# Tuning an antibody Fv against a DUF5753 domain-containing protein

The starting design is an antibody Fv whose loops lie across the strands of a DUF5753 domain-containing protein from the Terrabacteria group and reach a neighboring helix. All structures and binding effects described here are computed, and none is measured.

Target sequence: MASLSSLFVAGPGGVMTDEVGVVTGDLELCTELSDDGKLSAAVRYEGAEEWYAVTGGSCVLADPRDHEQVHSLLLGILHRPDG

Starting design: VH: QVQLVQSGAEVKKPGASVKVSCKASGYTFTDYFIHWVRQAPGQGLEWMGYIYPLRGHTKYAQNFQDRVTMTRDTSISTAYMELSRLRSDDTAVYYCARMEIGPEVGNFFDYWGQGTTVTVSS VL: DIVMSQSPSSLSASVGDRVTITCKSSQSLTFKFNGQSYLAWYQQKPGKSPKLLIYWASDLASGVPDRFSGSGSGTDFTLTISSLQPEDFATYYCQQRNKGYTFGQGTKLEIK

Predicted starting complex, target first:
Amino acid sequence: MASLSSLFVAGPGGVMTDEVGVVTGDLELCTELSDDGKLSAAVRYEGAEEWYAVTGGSCVLADPRDHEQVHSLLLGILHRPDG
Amino acid sequence: QVQLVQSGAEVKKPGASVKVSCKASGYTFTDYFIHWVRQAPGQGLEWMGYIYPLRGHTKYAQNFQDRVTMTRDTSISTAYMELSRLRSDDTAVYYCARMEIGPEVGNFFDYWGQGTTVTVSS
Amino acid sequence: DIVMSQSPSSLSASVGDRVTITCKSSQSLTFKFNGQSYLAWYQQKPGKSPKLLIYWASDLASGVPDRFSGSGSGTDFTLTISSLQPEDFATYYCQQRNKGYTFGQGTKLEIK
């Protein structure tokens, strides 16, 4: 089980989550890769205790070395302004 | 070569404002947070806030919220910190620092500017 | 707010000594998904800006000599210098980023 974390700022369009719907603003992204190759993404408000699952934020990786690149790609997408 | 180069020392009177610049080079300016941290003479480090240059989003420490403004000019890869209504206890060295966004380094301050000394005296 | 307390405030040591500096946080710094800690160590030499030494409590930043090591978890953290060199006399700061960005008050390491 490997996990990566990054702080980011989501725009007003935000990030859809399973538990609370859309979250915006100063957030932290976690991506977790299980031993069977499943990647899942969660976010929290910066400094908060609770994490929310990113809706549709899972996939299966054939090669665990791609985890870091997928995490960076998600950050690039989630940092975008409303457009 | 990642580099942050700050503007020169300033001497100000109480009640004035100061604006410090931080010019970035060697990386894509809009992809990384810029934090501002100050250090009073003989004292430790005090976080003031950050700006995310892509959209100009800012977050300020609560005790600076009413007096600090952080801005940037993406065309010249430069961040600015302006502190208003200066008092003598604002005398400090002011640093800009880059926060790495990549997952490898855990979002800590990997490159710092050389510092700008601001002296507030009557 | 998370308060960071360093110990000692200052110490004197000789070249070749082993030095240990501690940092305690008022709340846990644990990243729940992998057990790493939101904790960094910085070195600051007189008249210079801080330099990142260690991140995630124990990972060495690029170019940092392996005589530096970090350990600890939860609320209690340690920076160790295994054999002091002349260039290691500086002030050392811990910093958390679990909730905001807070520095310890610093530990000044002086030549004996």

Numbering is sequential along each chain, and binder residues always carry VH or VL. The VH loops cover target L7, F8 and V9 and meet the helix at E68, H71 and H79. VL sets aromatic rings against target C30 and W51, while both chains share the charged target patch of D26, E28, R44 and E46. Each step modifies the parent sequence, meaning the best design so far.

## Step 1: VH F33→G + VH E104→N + VL Y38→H

VH F33 covers target L7, F8 and V9, VH E104 lies against target E68, and VL Y38 hydrogen-bonds to target E28 and R44. The variant scores far below the parent sequence and is dropped. It has no reliable pose. Glycine probably leaves a hydrophobic gap, and histidine may fall short of the tyrosine's partners.

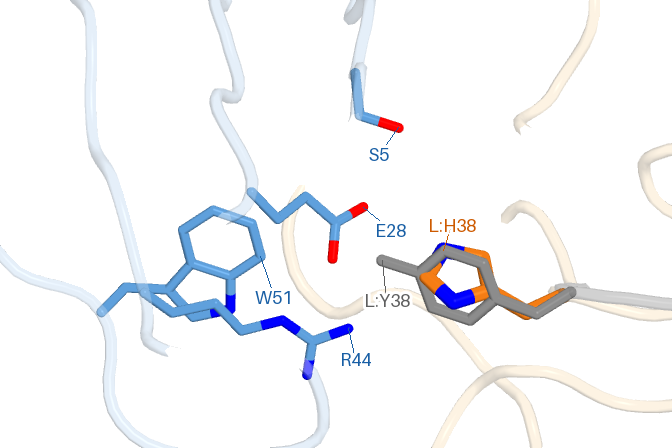
VL Y38→H, with the old side chain in gray, the new one in orange, and target S5, E28, R44 and W51 in blue. The close-ups each come from a single predicted structure, whose polar contacts are dashed; the text counts only contacts that most of the models share.

## Step 2: VL F33→Y + VL Y101→A

VL F33 rests on target C30 and W51, while VL Y101 touches target L7 and hydrogen-bonds to E46. This pair scores below the parent sequence, which stays. Its placement is uncertain, but alanine's lack of a ring or the added hydroxyl at VL 33 could be the cost.

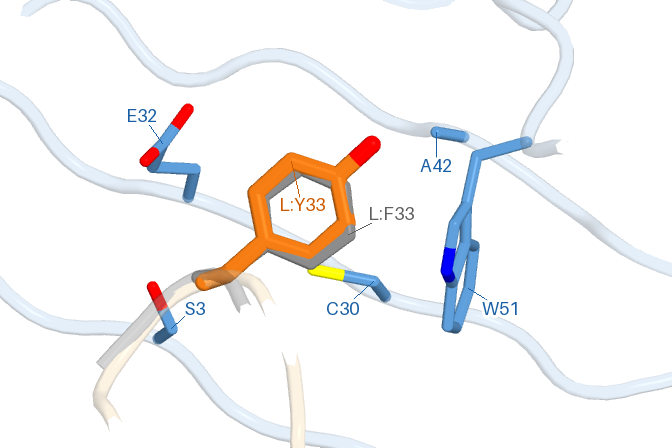
VL F33→Y near target C30, A42 and W51.

## Step 3: VH E104→S + VL F33→K

VH E104 sits near the like charge of target E68, and VL F33 contacts target C30 and W51. The result scores below the parent sequence and is set aside. No dependable pose emerges. Lysine on a nonpolar patch may outweigh any relief from removing the acid.

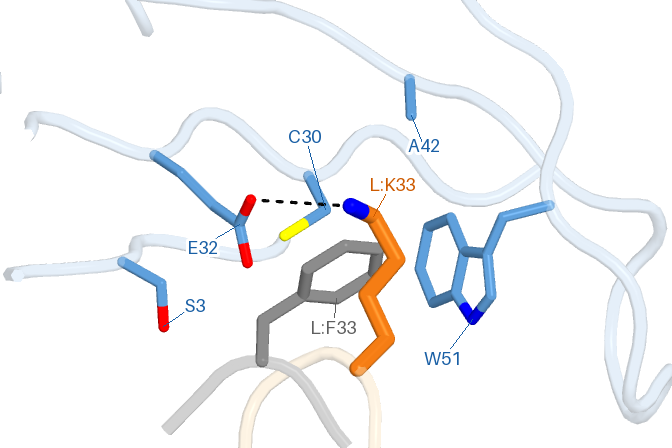
VL F33→K beside target C30, E32 and W51.

## Step 4: VH E104→Q + VL F31→D

VH E104 faces target E68, and VL F31 spreads over target S3, S5, C30 and W51. Scoring above the starting design, this variant becomes the parent sequence.

VH Q104 hydrogen-bonds to target E68, trading repulsion for a polar partnership at the same side-chain length. VL D31 forms a salt bridge with target R44 and a hydrogen bond to W51. Nearby, VL F33 gains target A42, while VL K32 leaves target W51. Better charge matching is the likely reason, though neither replacement can be credited alone.

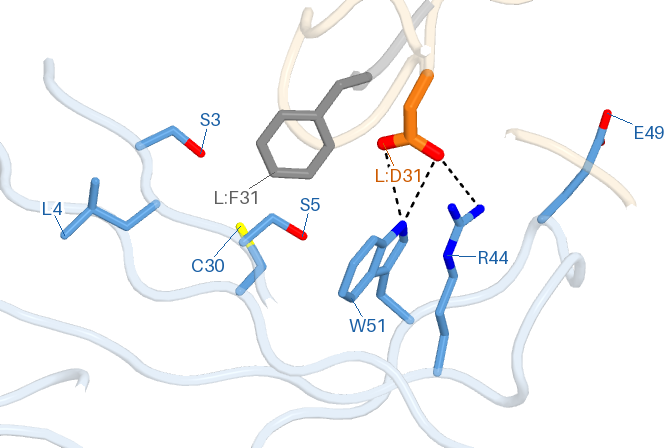
VL F31→D among target S5, C30, R44 and W51.

## Step 5: VL D31→F + VL F33→L

VL D31 bonds to target R44 and W51, and VL F33 covers target C30, A42 and W51. The variant scores far below the parent sequence and is discarded. Its pose is unresolved. Phenylalanine cannot keep the salt bridge, and leucine may cover the tryptophan less well than a flat ring.

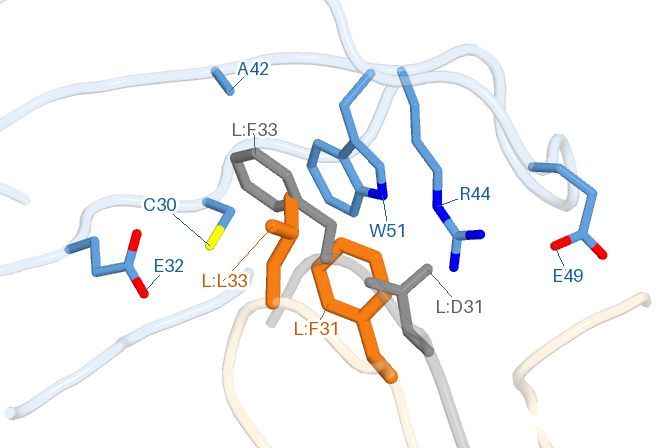
VL D31→F + VL F33→L with target C30, A42, R44 and W51.

## Step 6: VH R55→Y + VH G102→R

VH R55 leans on target P81, and the backbone of VH G102 hydrogen-bonds to target S6. The parent sequence stays, as the pair scores below it. VH Y55 reaches target V9, R80 and P81, but VH R102 only grazes target S6 and S72, and VH N107 loses its bond to the target S5 backbone. A bulky residue in place of glycine may disturb the loop's fit along the strand.

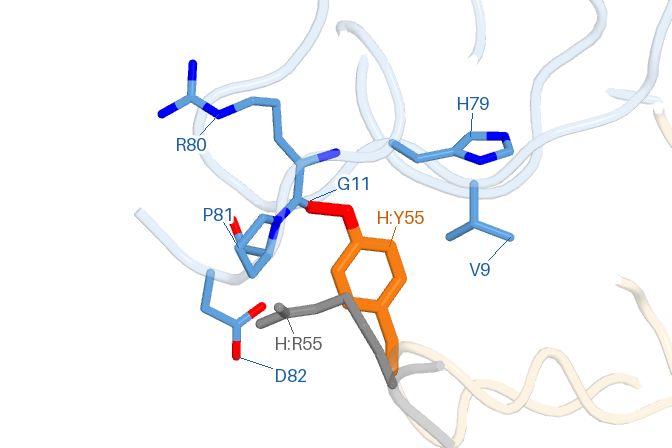
VH R55→Y near target V9, R80 and P81.

## Step 7: VH Y50→I + VL N34→L + VL Y38→D

VH Y50 hydrogen-bonds to target D26 and E46, VL N34 touches target C30, and VL Y38 bonds to target E28. Together the replacements score far below the parent sequence and are rejected. No trustworthy pose results. Plausibly, losing both hydroxyls strands the target's acids, while the aspartate repels target E28.

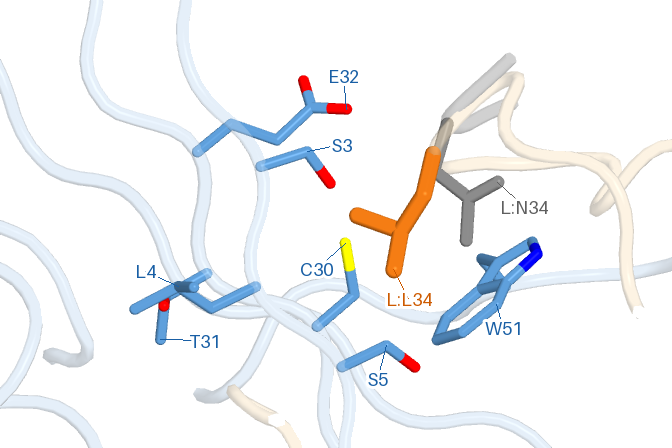
VL N34→L, laid onto the parent sequence's pose, near target S3, C30 and E32.

## Step 8: VL D31→E + VL Y38→S

VL D31 engages target R44 and W51, next to VL Y38 on target E28. This combination scores far below the parent sequence and is not kept. Its contacts cannot be assigned reliably. Glutamate preserves the charge, so shrinking the tyrosine looks more disruptive, although the effects are not separated.

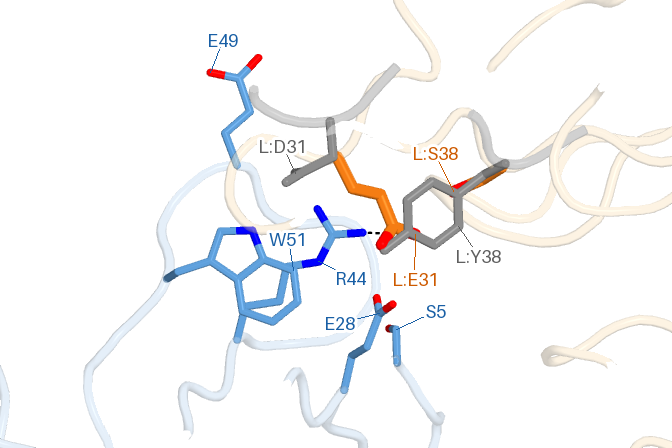
VL D31→E + VL Y38→S facing target E28, R44 and W51.

## Step 9: VH H57→N + VL F33→G + VL Y101→W

VH H57 touches target V9 and bonds to D26, VL F33 covers target C30, A42 and W51, and VL Y101 bonds to target E46. The variant scores far below the parent sequence, which remains. With no settled pose, the cause is open, though removing the VL F33 ring is a reasonable suspect.

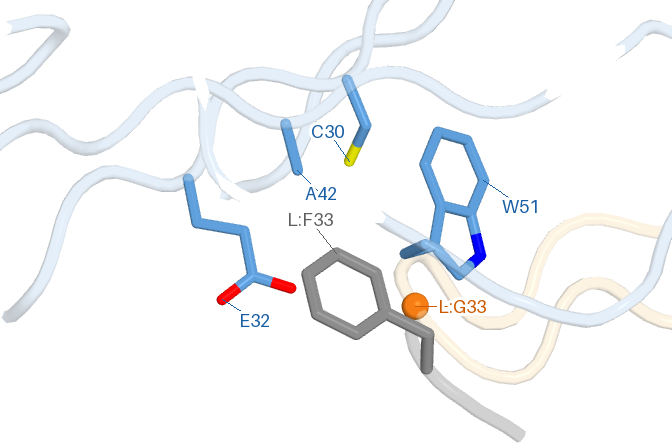
VL F33→G beside target C30, A42 and W51.

## Step 10: VL Q36→K + VL S37→N + VL Y101→W

VL Q36 brushes target S3, VL S37 has no lasting target contact, and VL Y101 hydrogen-bonds to target E46. The trio scores above the parent sequence and takes its place.

VL K36 lies along target S3 and S5 and bonds to the S3 backbone, while VL N37 stays off the target. VL W101 presses against target L7 and E46. Target E46 loses its bonds to VL Y101 and VH Y50 but gains one from the VL G100 backbone. Lysine's reach and tryptophan's broad face may both contribute.

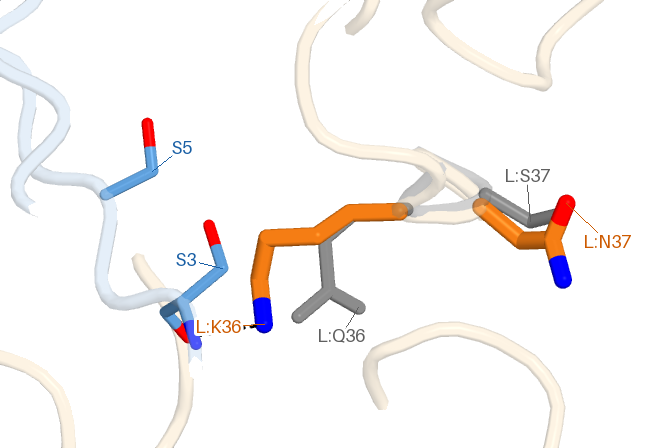
VL Q36→K + VL S37→N near target S3 and S5.

## Step 11: VH K59→N

VH K59 forms a salt bridge with target E46. The replacement scores about level with the parent sequence, so lysine stays. VH N59 merely skims target D26, suggesting that the lost bridge adds little, perhaps because water competes well for those charges.

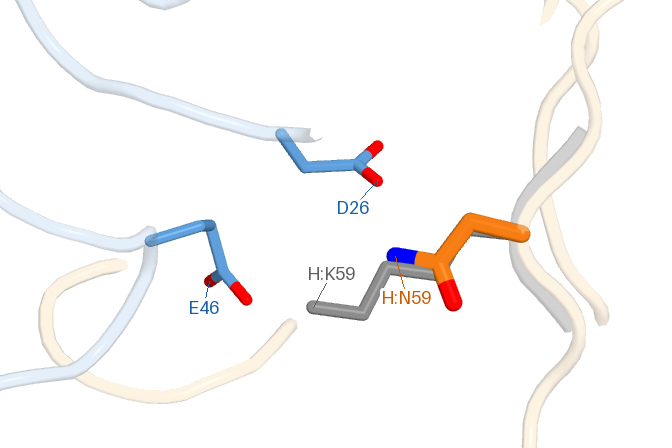
VH K59→N with target D26 and E46.

## Step 12: VL D31→E + VL R97→Y

VL D31 bonds to target R44 and W51, while VL R97 pairs with target E28 close to the like charge of R44. The variant scores far below the parent sequence and is dropped. VL E31 keeps the aspartate's contacts, whereas VL Y97 makes no stable target contact. Losing the salt bridge to target E28 is therefore the likelier cause.

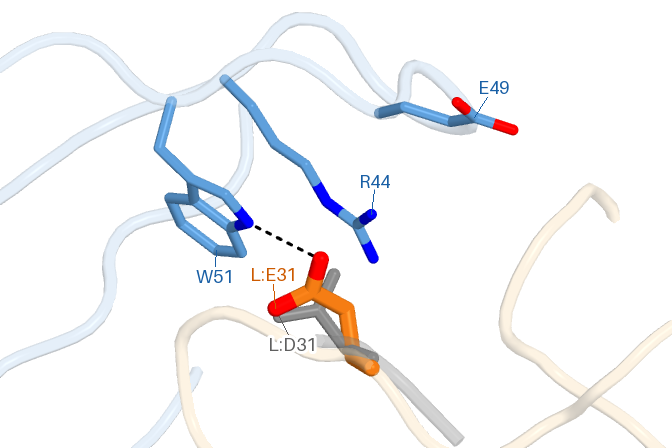
VL D31→E beside target R44, E49 and W51.

## Step 13: VL D31→G + VL Y38→F

VL D31 holds target R44 and W51, and VL Y38 now hydrogen-bonds to target S5 and E28. Scoring far below the parent sequence, the pair is discarded. The pose is uncertain, but removing both the carboxylate and the hydroxyl probably dismantles much of this polar network.

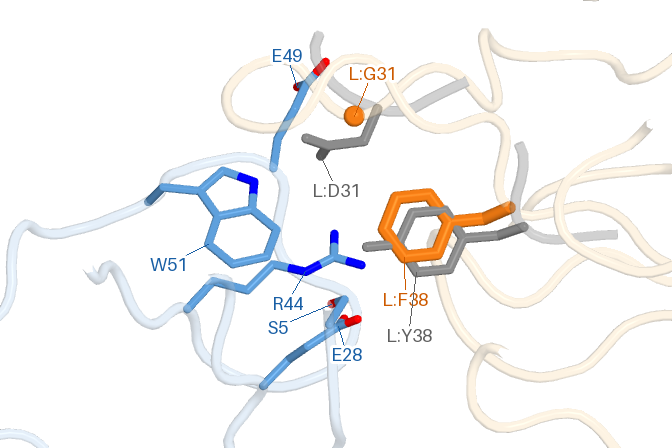
VL D31→G + VL Y38→F with target S5, E28, R44 and W51.

## Step 14: VH K59→H + VH I101→S

VH K59 pairs with target E46, and VH I101 nestles against target L75 and H79. The result scores far below the parent sequence and is set aside. It yields no reliable pose. Since the lysine appears dispensable in step 11, lost hydrophobic contact with the helix seems more likely, though histidine could carry its own penalty.

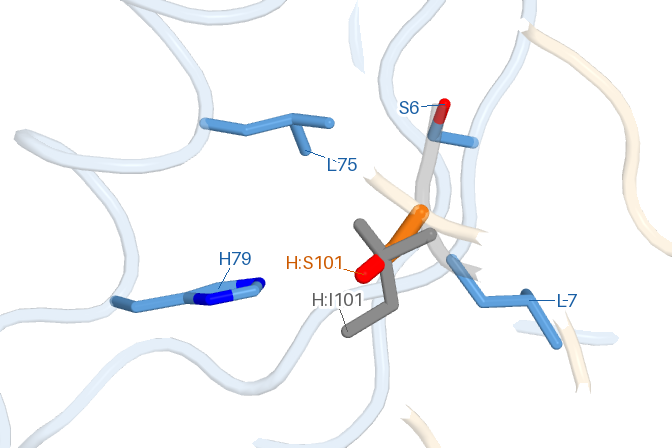
VH I101→S near target L7, L75 and H79.

## Step 15: VH Y52→V

VH Y52 lies against target V9 and H79. Valine scores above tyrosine and enters the parent sequence.

VH V52 has only glancing contact with those residues. VH F33 gains target H79 and, like VH Y50, leaves target L7, which VL R97 now touches. The smaller side chain may let its neighbors settle better, but the contacts do not clearly explain the gain.

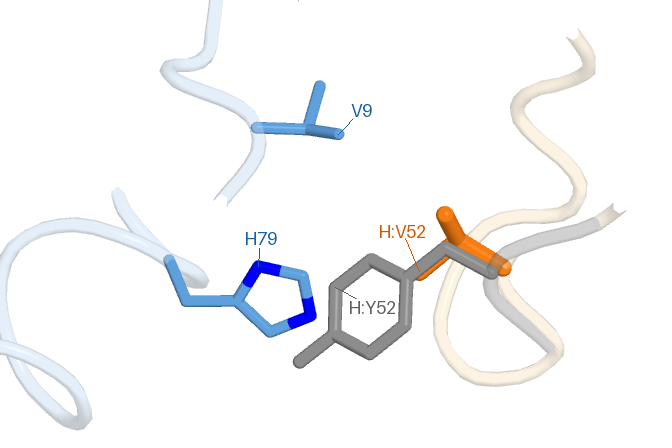
VH Y52→V beside target V9 and H79.

## Step 16: VH R55→E + VL Y38→F

VH R55 now forms a salt bridge with target D82, and VL Y38 bonds to target E28. This pair scores far below the parent sequence, which is retained. VH E55 puts a negative charge beside target D82, and VL F38 touches target E28 without a hydrogen bond. Both the repulsion and the missing hydroxyl probably count.

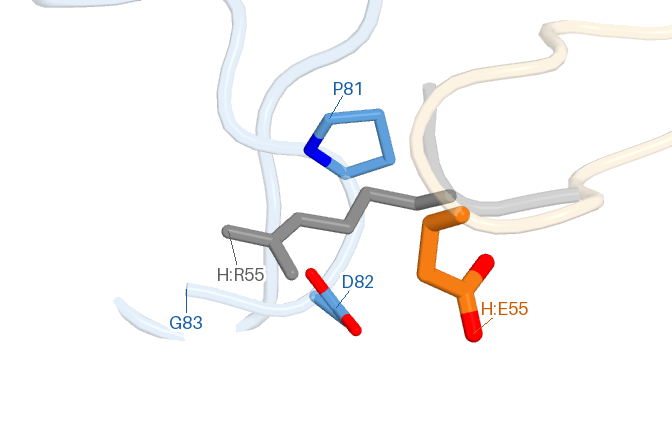
VH R55→E near target P81, D82 and G83.

## Step 17: VL Y38→I + VL R97→K + VL N98→P

VL Y38 and VL R97 both engage target E28, the arginine also touches target L7, and VL N98 bonds to target R44. The variant scores far below the parent sequence and is rejected. Its placement is unresolved. Isoleucine lacks the hydroxyl, lysine changes the charge geometry, and proline may distort the loop.

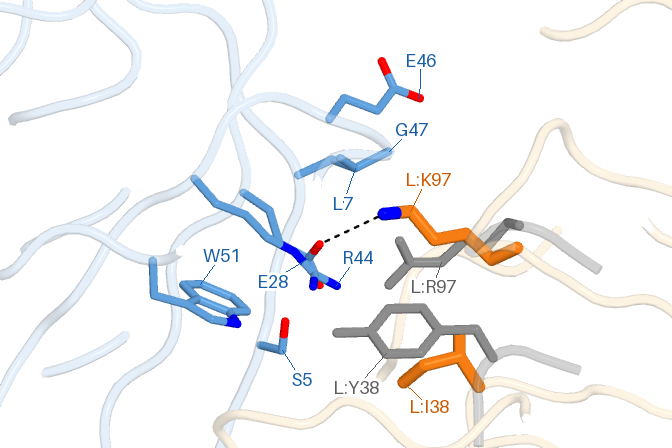
VL Y38→I + VL R97→K among target L7, E28 and R44.

## Step 18: VH L54→I

VH L54 has no persistent target contact. Isoleucine scores about even with the parent sequence and is not adopted. VH I54 reaches target P81 while VH F33 loses target F8, changes that may offset each other.

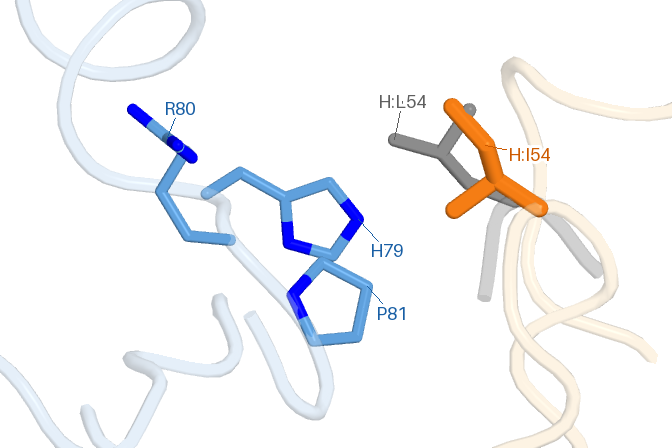
VH L54→I near target H79, R80 and P81.

## The resulting design

The best design comes from step 15 and carries VH Y52→V + VH E104→Q + VL F31→D + VL Q36→K + VL S37→N + VL Y101→W. It scores far above the start, with a confidently predicted interface.

Final sequence: VH: QVQLVQSGAEVKKPGASVKVSCKASGYTFTDYFIHWVRQAPGQGLEWMGYIVPLRGHTKYAQNFQDRVTMTRDTSISTAYMELSRLRSDDTAVYYCARMEIGPQVGNFFDYWGQGTTVTVSS VL: DIVMSQSPSSLSASVGDRVTITCKSSQSLTDKFNGKNYLAWYQQKPGKSPKLLIYWASDLASGVPDRFSGSGSGTDFTLTISSLQPEDFATYYCQQRNKGWTFGQGTKLEIK

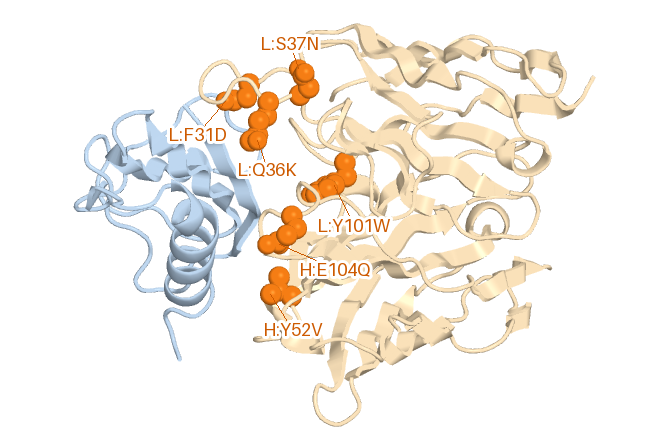
The whole final complex, with the target in pale blue, the binder in pale orange, and side chains that differ from the start as orange spheres.

## What this target wants from a binder

The predictions favor complementary partners for the target's charges. Target E28 takes a hydroxyl from VL Y38 and a positive charge from VL R97, while target R44 takes an acid at VL 31 and a hydrogen bond from VL N98. VH Y50 and VH H57 bond to target D26, neutral VH Q104 suits target E68, and VH R55 pairs with target D82.

Around these, the models favor nonpolar cover: VL F33 on target C30, A42 and W51, VH F33 on target F8, V9 and H79, VH I101 on the helix, and VH M99 with VL W101 on target L7. A long donor at VL 36 reaches the target S3 backbone. Valine at VH 52 is the only gain isolated by a single replacement, while VH K59→N and VH L54→I make little difference.

Predicted binding falls in variants that put acids beside target E28 or D82, replace either chain's F33, shrink VH I101 or enlarge VH G102. Every variant lacking VL Y38 or VL R97 scores far below its parent sequence. These warnings all come from combined replacements, so individual blame is inferred, but the most consistent lesson of the predictions is to preserve the partners of target E28.